The surface this nanobody covered, on a DUF192 domain-containing protein from Halobacteria, centered on a short helix bearing a tyrosine and a glutamate. Around it lay exposed loops and a patch of hydrophobic side chains.

Target sequence: MLFVHDRPGTHAYVMRDMAFPLDIVFVASNGTVTRIHHAELPPAGTRDSDLTRYRGTGKYVLEVPYGYTNETGISVGDTVDIDGYDG

Starting nanobody: QVQLVESGGGLVQAGGSLRLSCAASGFSISTALMHWYRQAPGKEREWVAAITSRNDLTHYADSVKGRFTISRDNAKNTVYLQMNSLKPEDTAVYYCNVIEPIRVFGYNSYWGQGTQVTVSA

This is the structural model for those sequences.
Amino acid sequence: MLFVHDRPGTHAYVMRDMAFPLDIVFVASNGTVTRIHHAELPPAGTRDSDLTRYRGTGKYVLEVPYGYTNETGISVGDTVDIDGYDG
Amino acid sequence: QVQLVESGGGLVQAGGSLRLSCAASGFSISTALMHWYRQAPGKEREWVAAITSRNDLTHYADSVKGRFTISRDNAKNTVYLQMNSLKPEDTAVYYCNVIEPIRVFGYNSYWGQGTQVTVSA
Repeated sequence: MLFVHDRPGTHAYVMRDMAFPLDIVFVASNGTVTRIHHAELPPAGTRDSDLTRYRGTGKYVLEVPYGYTNETGISVGDTVDIDGYDG
Repeated sequence: QVQLVESGGGLVQAGGSLRLSCAASGFSISTALMHWYRQAPGKEREWVAAITSRNDLTHYADSVKGRFTISRDNAKNTVYLQMNSLKPEDTAVYYCNVIEPIRVFGYNSYWGQGTQVTVSA
């Protein structure tokens, strides 16, 4: 899943109603990876106010399968081609 | 052509063990992220475990931690799920899933046909 924000900025993501864990990847306008979170599932019944906030700065946010960034070797500081995500 | 064939399912009494296999063809598991999922009757498919191709990094759902072990044998192009201390709530069809990266954020996802595990009280 690719999220494109109107402007670069600080954003926060939560694992609301997810069936599986994710890697959450923040990417700047220039394609630089700025933050990676390995987001686990919250305990059942966790209230919205208690959900972990996965924060980062960027224009793009990618949600990929848990472990994907470990598998591919994607790291903070790497430059990535967001156009390739669609393909 | 990518194929995933799960096997090793069956009927077992609670407290027992089974080892599931996921034999892959048409690609090498040595370059793929592998997951196990399961689906009980009338429920959504749920994630069980993952293993990376790099460093064999493993992850588990809380419901199976300490009981299930995911592993791989690259020479046999096969991923395993060792299931110990089985409970009736582990009853489900178990599916192998492959994530094959084709670029930084581009990947293919393939599923097997599943193998039935039934745990009787």

Numbering runs sequentially along each chain, without an antibody scheme. In the starting model, CDR1 and CDR2 gathered around the target's Glu71, CDR3 lay against its Tyr68 and the hydrophobic patch, and framework Trp47 met its Phe20 and Pro21. All structures here were computed, and every verdict on binding is a prediction from a modeled interface, not a measurement.

Each mutant was compared with the reference, meaning the best design up to that point. Swaps always refer to nanobody residues.

The first mutant combined p.Ala32Thr and p.Leu33Gly in CDR1 and ranked worse. Ala32 had made a backbone hydrogen bond to the target's Glu71, while Leu33 rested on Gly67 and Glu71. The mutant could not be placed reliably. Losing the leucine's bulk may have mattered, but the swaps were not tested separately.

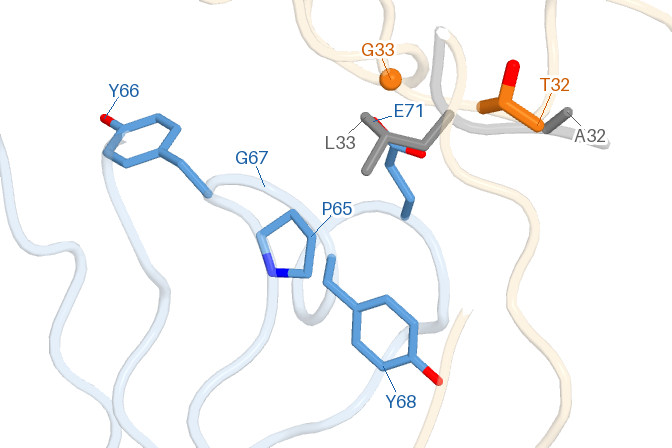
Swaps p.Ala32Thr and p.Leu33Gly near target Gly67, Tyr68 and Glu71, with old side chains in gray, new ones in orange and the target in blue. Only one of the repeated predictions is pictured each time, with dashes for its possible hydrogen bonds; the text counts only contacts that most of the models share.

Pairing p.Thr52Lys in CDR2 with p.Pro101Gly in CDR3 underperformed in silico. Thr52 had only grazed the target's Gly67, Asn70 and Glu71, whereas Pro101 sat against Tyr68 and Thr72. Glycine would remove that ring and loosen the loop, though with two swaps and an uncertain binding position the cause stayed open.

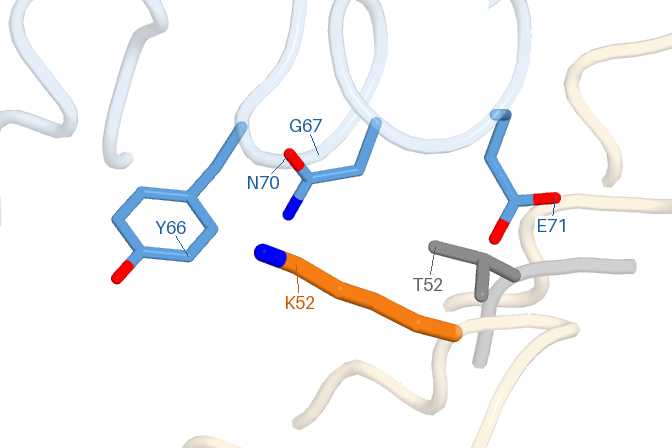
The p.Thr52Lys swap beside target Gly67, Asn70 and Glu71.

With p.Thr31Arg in CDR1 and p.Val104Met in CDR3, the design ranked better and became the reference. The contacts did not show why. Arg31 skimmed the target's Glu71 as threonine had, and Met104 kept valine's backbone bond to Tyr68 and its contact with Ile74 and Val80. Elsewhere, the nanobody's His35 and Trp47 gained contact with Tyr66, while Trp47 left Phe20 and both Ala32 and Arg54 let go of Glu71.

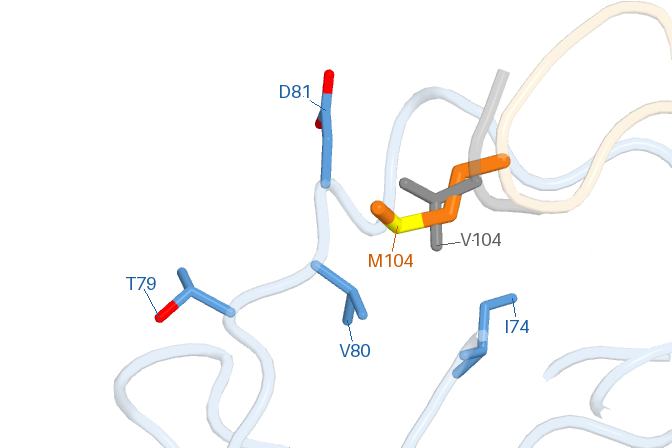
The p.Val104Met swap among target Ile74, Thr79, Val80 and Asp81.

On its own, p.Pro101Asn ranked far lower. The proline had nestled against the target's Tyr68 and Thr72, and no dependable complex emerged without it. Proline offers a nonpolar face and restricts the backbone, so it probably both fitted the helix and shaped CDR3. Neither asparagine nor glycine can do the same.

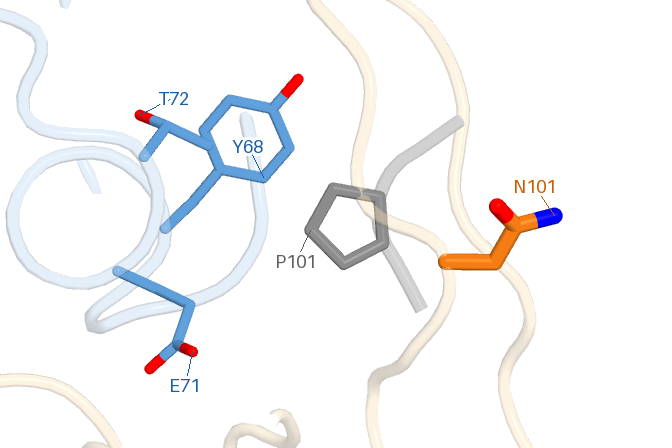
The p.Pro101Asn swap next to target Tyr68, Glu71 and Thr72.

The CDR3 swap p.Gly106Asn was predicted to improve binding and was carried forward. Glycine had offered only a backbone hydrogen bond to the target's Tyr68. Asparagine kept it, leaned on Asp86 and hydrogen-bonded to the backbone of Gly84 and Asp86. An amide suits exposed backbone, and these bonds apparently outweighed the loss of Arg103's backbone bond to Tyr68 and Met104's contact with Ile74.

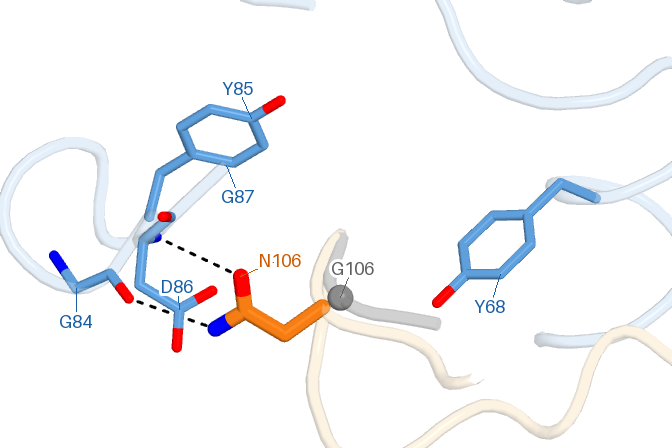
The p.Gly106Asn swap with target Tyr68 and the stretch from Gly84 to Gly87.

A mutant carrying p.Thr52Leu and p.Ile99Phe was inferior by the score. Leu52 added the target's Asn70 to threonine's contact with Glu71, but the nanobody's Leu57 lost Asn70. In CDR3, Ile99 had touched both Pro65 and Tyr68, and phenylalanine held only Pro65. That loss may have outweighed a new backbone bond between Trp47 and the target's Ala19, though neither swap was isolated.

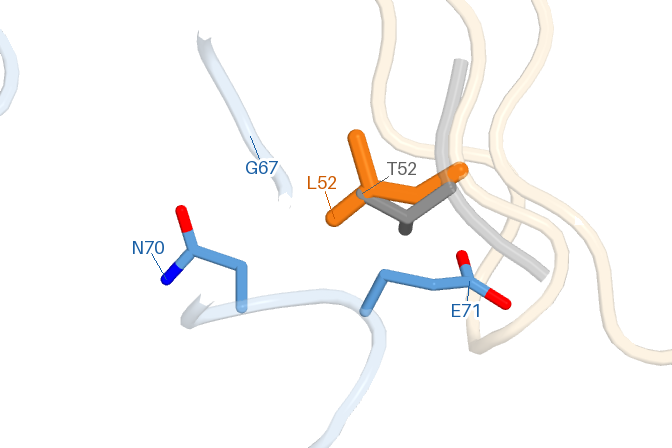
The p.Thr52Leu swap near target Gly67, Asn70 and Glu71.

Next came p.Tyr107Arg in CDR3, which ranked far worse. Tyr107 had lain against the target's Pro65 and Tyr68, and the mutant found no convincing position. A flat aromatic ring pairs well with proline and tyrosine, and a flexible, charged chain was probably a poor substitute.

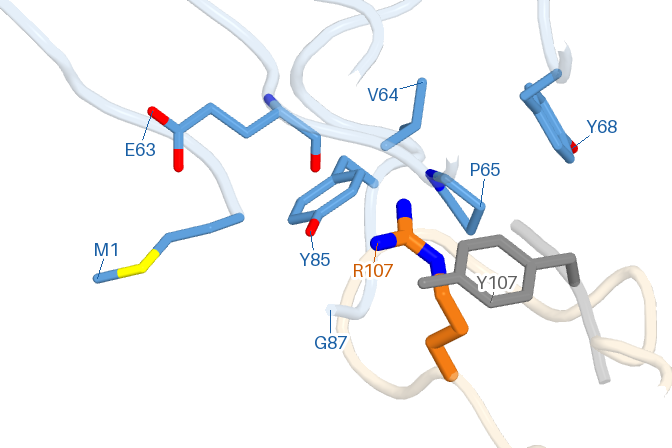
The p.Tyr107Arg mutant laid onto the earlier design's pose, near target Glu63, Pro65 and Tyr68.

In CDR2, p.Ser53Trp was predicted to impair binding. Serine had hydrogen-bonded to the target's Glu71 through both backbone and side chain. Tryptophan kept the backbone bond but merely pressed its ring against the glutamate. The nanobody's Arg54 and Arg103 gained hydrogen bonds, yet Leu33 lost Gly67, Leu57 lost Asn70 and His35 lost its bond to the Tyr66 backbone. A small hydroxyl seemed the better fit.

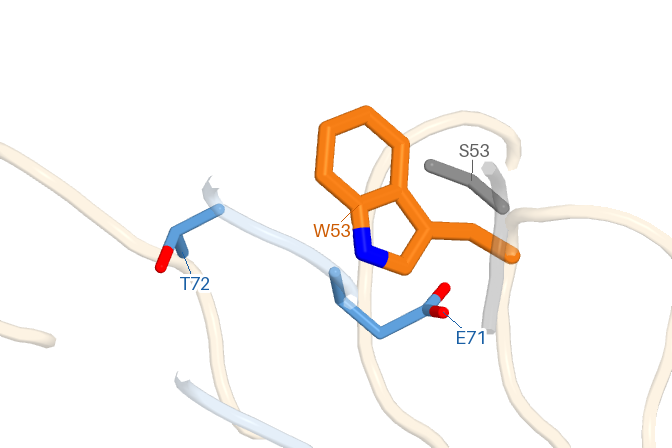
The p.Ser53Trp swap beside target Glu71 and Thr72.

The p.Arg103Tyr mutant in CDR3 outperformed the reference in silico and replaced it. Arg103 had by then formed a salt bridge with the target's Asp81. Tyrosine hydrogen-bonded to the same aspartate and also rested against it. A stiff ring with a polar tip may have served better than a mobile charge, even opposite an acid.

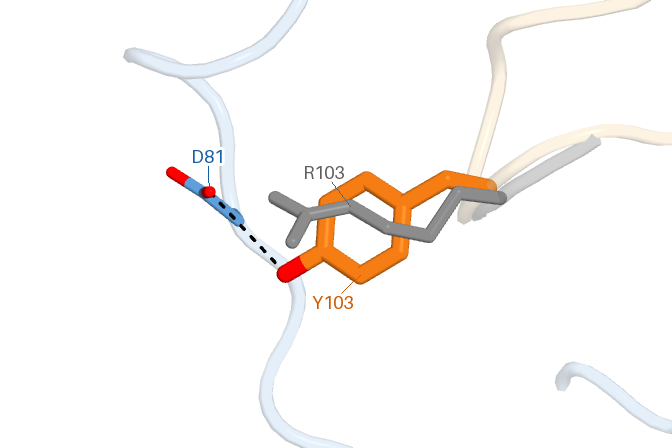
The p.Arg103Tyr swap facing target Asp81.

Together, p.Phe105Ile and p.Asn106Asp ranked far lower. Phe105 had reached into the target's hydrophobic patch of Val25, Leu62, Val64, Ile74, Val80 and Tyr85, of which isoleucine retained Leu62, Val80 and Tyr85. Asp106 kept the bonds to Tyr68 and the Asp86 backbone but lost the one to Gly84, perhaps because a carboxylate cannot donate a hydrogen bond. The nanobody's Tyr103 also released Asp81. Either swap could have contributed.

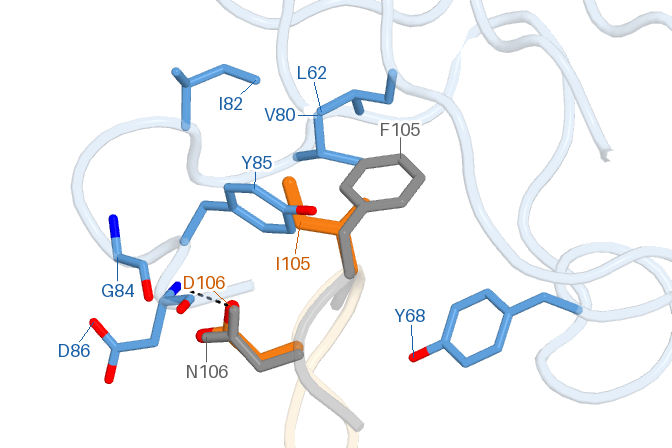
Swaps p.Phe105Ile and p.Asn106Asp with target Leu62, Val80, Gly84, Tyr85 and Asp86.

The single swap p.Phe105Val was far inferior by the score. Valine reached only Leu62 and Val80 in the target's patch, and Tyr103 again lost its hold on Asp81. Being hydrophobic was evidently not enough. The phenyl ring's size probably filled the site and steadied the neighboring loop.

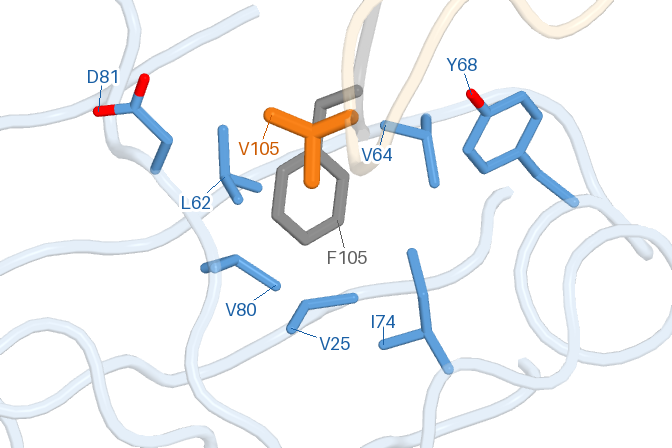
The p.Phe105Val swap among target Val25, Leu62, Val64, Ile74 and Val80.

At the same position, p.Phe105Arg ranked far worse too. Arginine touched the target's Leu62 and hydrogen-bonded to the Ile82 backbone, abandoning the rest of the patch, while the nanobody's Asn106 lost its bonds to Gly84 and Asp86. Length without a broad nonpolar face appeared to be of little use here.

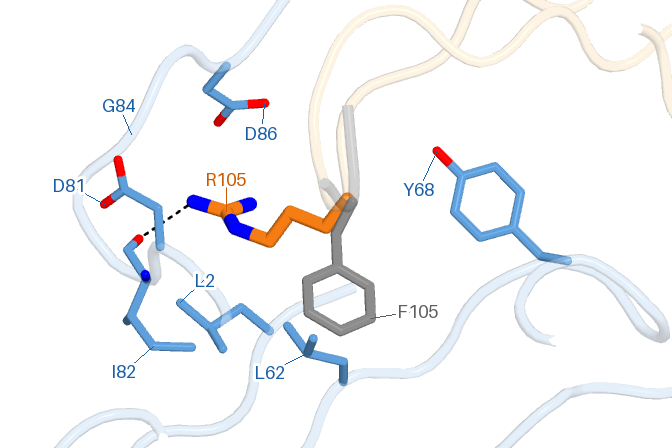
The p.Phe105Arg swap near target Leu62, Asp81 and Ile82.

Lengthening a side chain by one carbon, p.Asn106Gln underperformed in silico. The backbone bond to the target's Tyr68 survived, but the bonds to Gly84 and Asp86 vanished, along with the contact with Tyr85. A new bond from the nanobody's Arg54 to the Glu71 backbone did not compensate. The same amide, held farther out, presumably missed its partners.

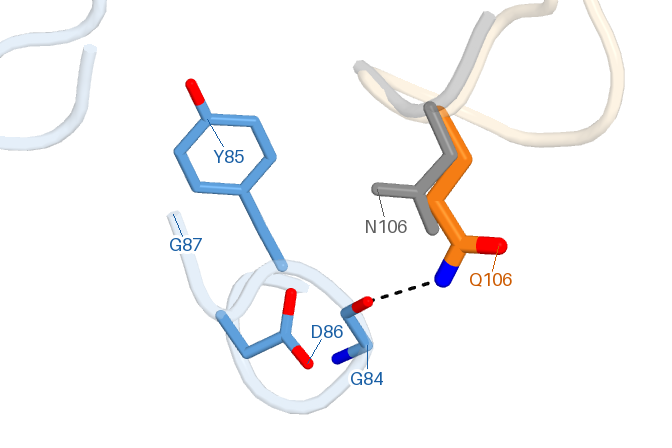
The p.Asn106Gln swap beside target Gly84, Tyr85, Asp86 and Gly87.

Combining p.Leu33Met with p.Asn106Leu was predicted to impair binding greatly. Met33 met the target's Gly67, Tyr68 and Glu71 just as leucine had. Leu106 kept the backbone bond to Tyr68 and touched Tyr85, but had no polar group for Gly84 or Asp86. The nanobody's His35 lost its bond to Tyr66, and Tyr103 left Asp81. The missing amide was the likelier cause, although this pair could not establish it.

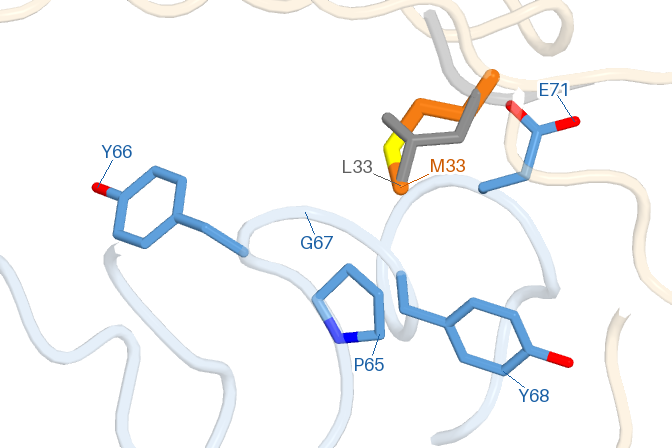
The p.Leu33Met swap near target Gly67, Tyr68 and Glu71.

The CDR3 pair p.Ile102Phe and p.Tyr107Lys ranked far lower. Ile102 had just brushed the target's Tyr68, while Tyr107 covered Pro65 and Tyr68. No trustworthy arrangement was found for the mutant. The result echoed arginine at 107, though Phe102 may have played a part.

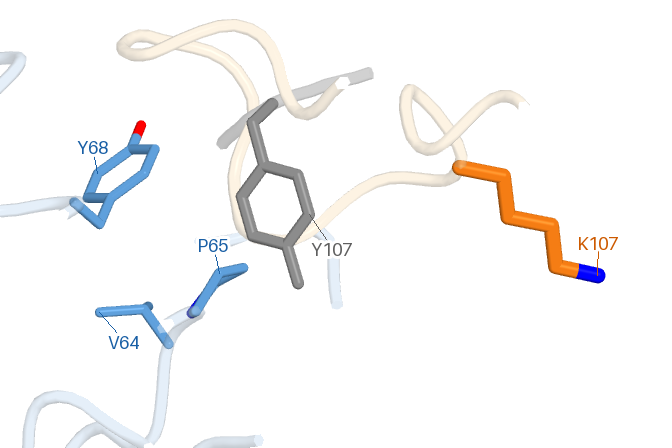
The p.Tyr107Lys mutant laid onto the earlier design's pose, near target Val64, Pro65 and Tyr68.

With p.Thr52Ser and p.Tyr103Met, the design was far inferior by the score. Thr52 had been resting on the target's Asn70, and serine only grazed Glu71. Methionine, lacking tyrosine's hydroxyl, lost Asp81 and made no lasting contact. Both positions gave something up, so neither could take all the blame.

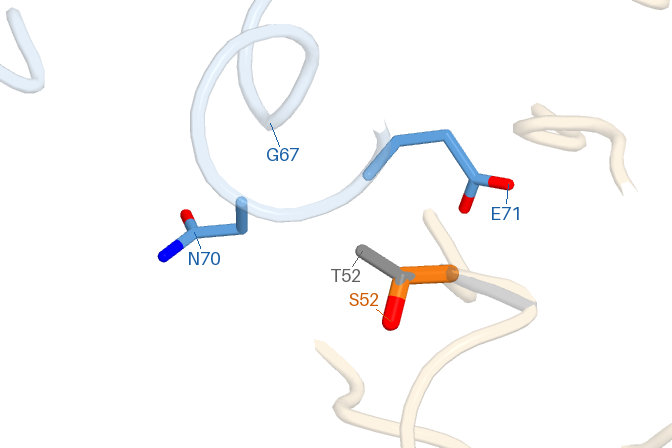
The p.Thr52Ser swap beside target Gly67, Asn70 and Glu71.

Swapping in two rings, p.Leu33Phe and p.Tyr103His, ranked far worse. Phe33 preserved leucine's contacts with the target's Gly67, Tyr68 and Glu71, and the nanobody's Phe105 gained Tyr68. His103, however, lost Asp81 and only skimmed Gly84. Histidine may have been too short to reach the aspartate, though an effect of Phe33 could not be excluded.

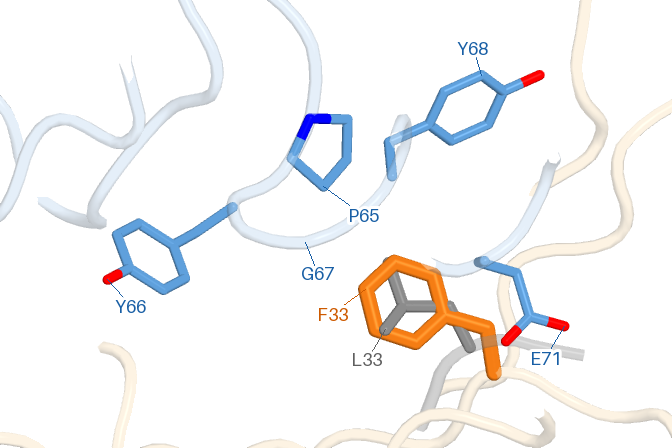
The p.Leu33Phe swap near target Gly67, Tyr68 and Glu71.

The combination of p.Met34Val in CDR1 and p.Asn55Glu in CDR2 ranked higher and became the reference. Neither position made steady contact before or after, so any effect was presumably indirect. The nanobody's His35 gained the target's Pro65, Leu57 gained Tyr66 and His59 gained Glu40. Its Asp62 no longer sat near the like-charged Glu40, while Phe105 lost Val64. The credit could not be divided between the swaps.

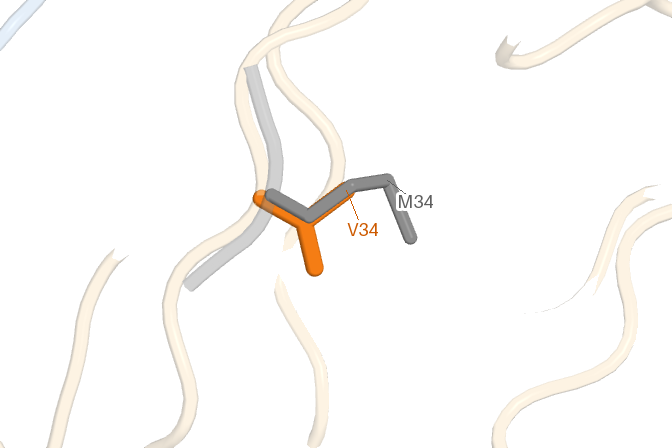
The p.Met34Val swap, with no target residue close enough to be drawn.

That mutant was the best overall, ranking far better than the start with a confidently predicted interface. It carried p.Thr31Arg, p.Met34Val, p.Asn55Glu, p.Arg103Tyr, p.Val104Met and p.Gly106Asn.

Final nanobody: QVQLVESGGGLVQAGGSLRLSCAASGFSISRALVHWYRQAPGKEREWVAAITSREDLTHYADSVKGRFTISRDNAKNTVYLQMNSLKPEDTAVYYCNVIEPIYMFNYNSYWGQGTQVTVSA

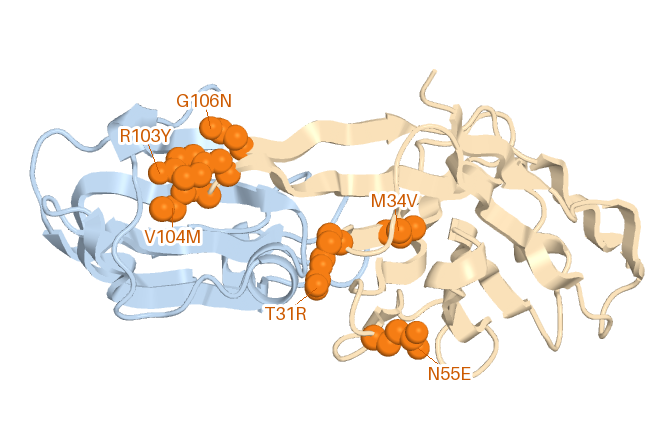
The final complex, with the target pale blue, the nanobody pale orange and side chains that differ from the start as orange spheres.

For this target, the predictions favored an interface carried mainly by CDR3. Phenylalanine at nanobody position 105 suited the hydrophobic patch, and asparagine at 106 had the length and chemistry for the Gly84 and Asp86 backbone. Tyrosine at 103 suited Asp81. Around the target's Tyr68, the preferred arrangement was Pro101 and Tyr107, supported by Ile99 and backbone bonds from 104 and 106. Outside CDR3, a small hydroxyl at 53 suited Glu71, while Leu33, His35, Leu57, His59 and framework Tyr37 and Trp47 completed the modeled contact.

The predictions argued against shrinking the side chain at 105, putting a positive charge at 105 or 107, replacing Pro101, lengthening the amide at 106 or adding bulk at 53. Evidence against changes at 32, 33, 52, 99 and 102 was weaker, because those swaps only ever came in pairs.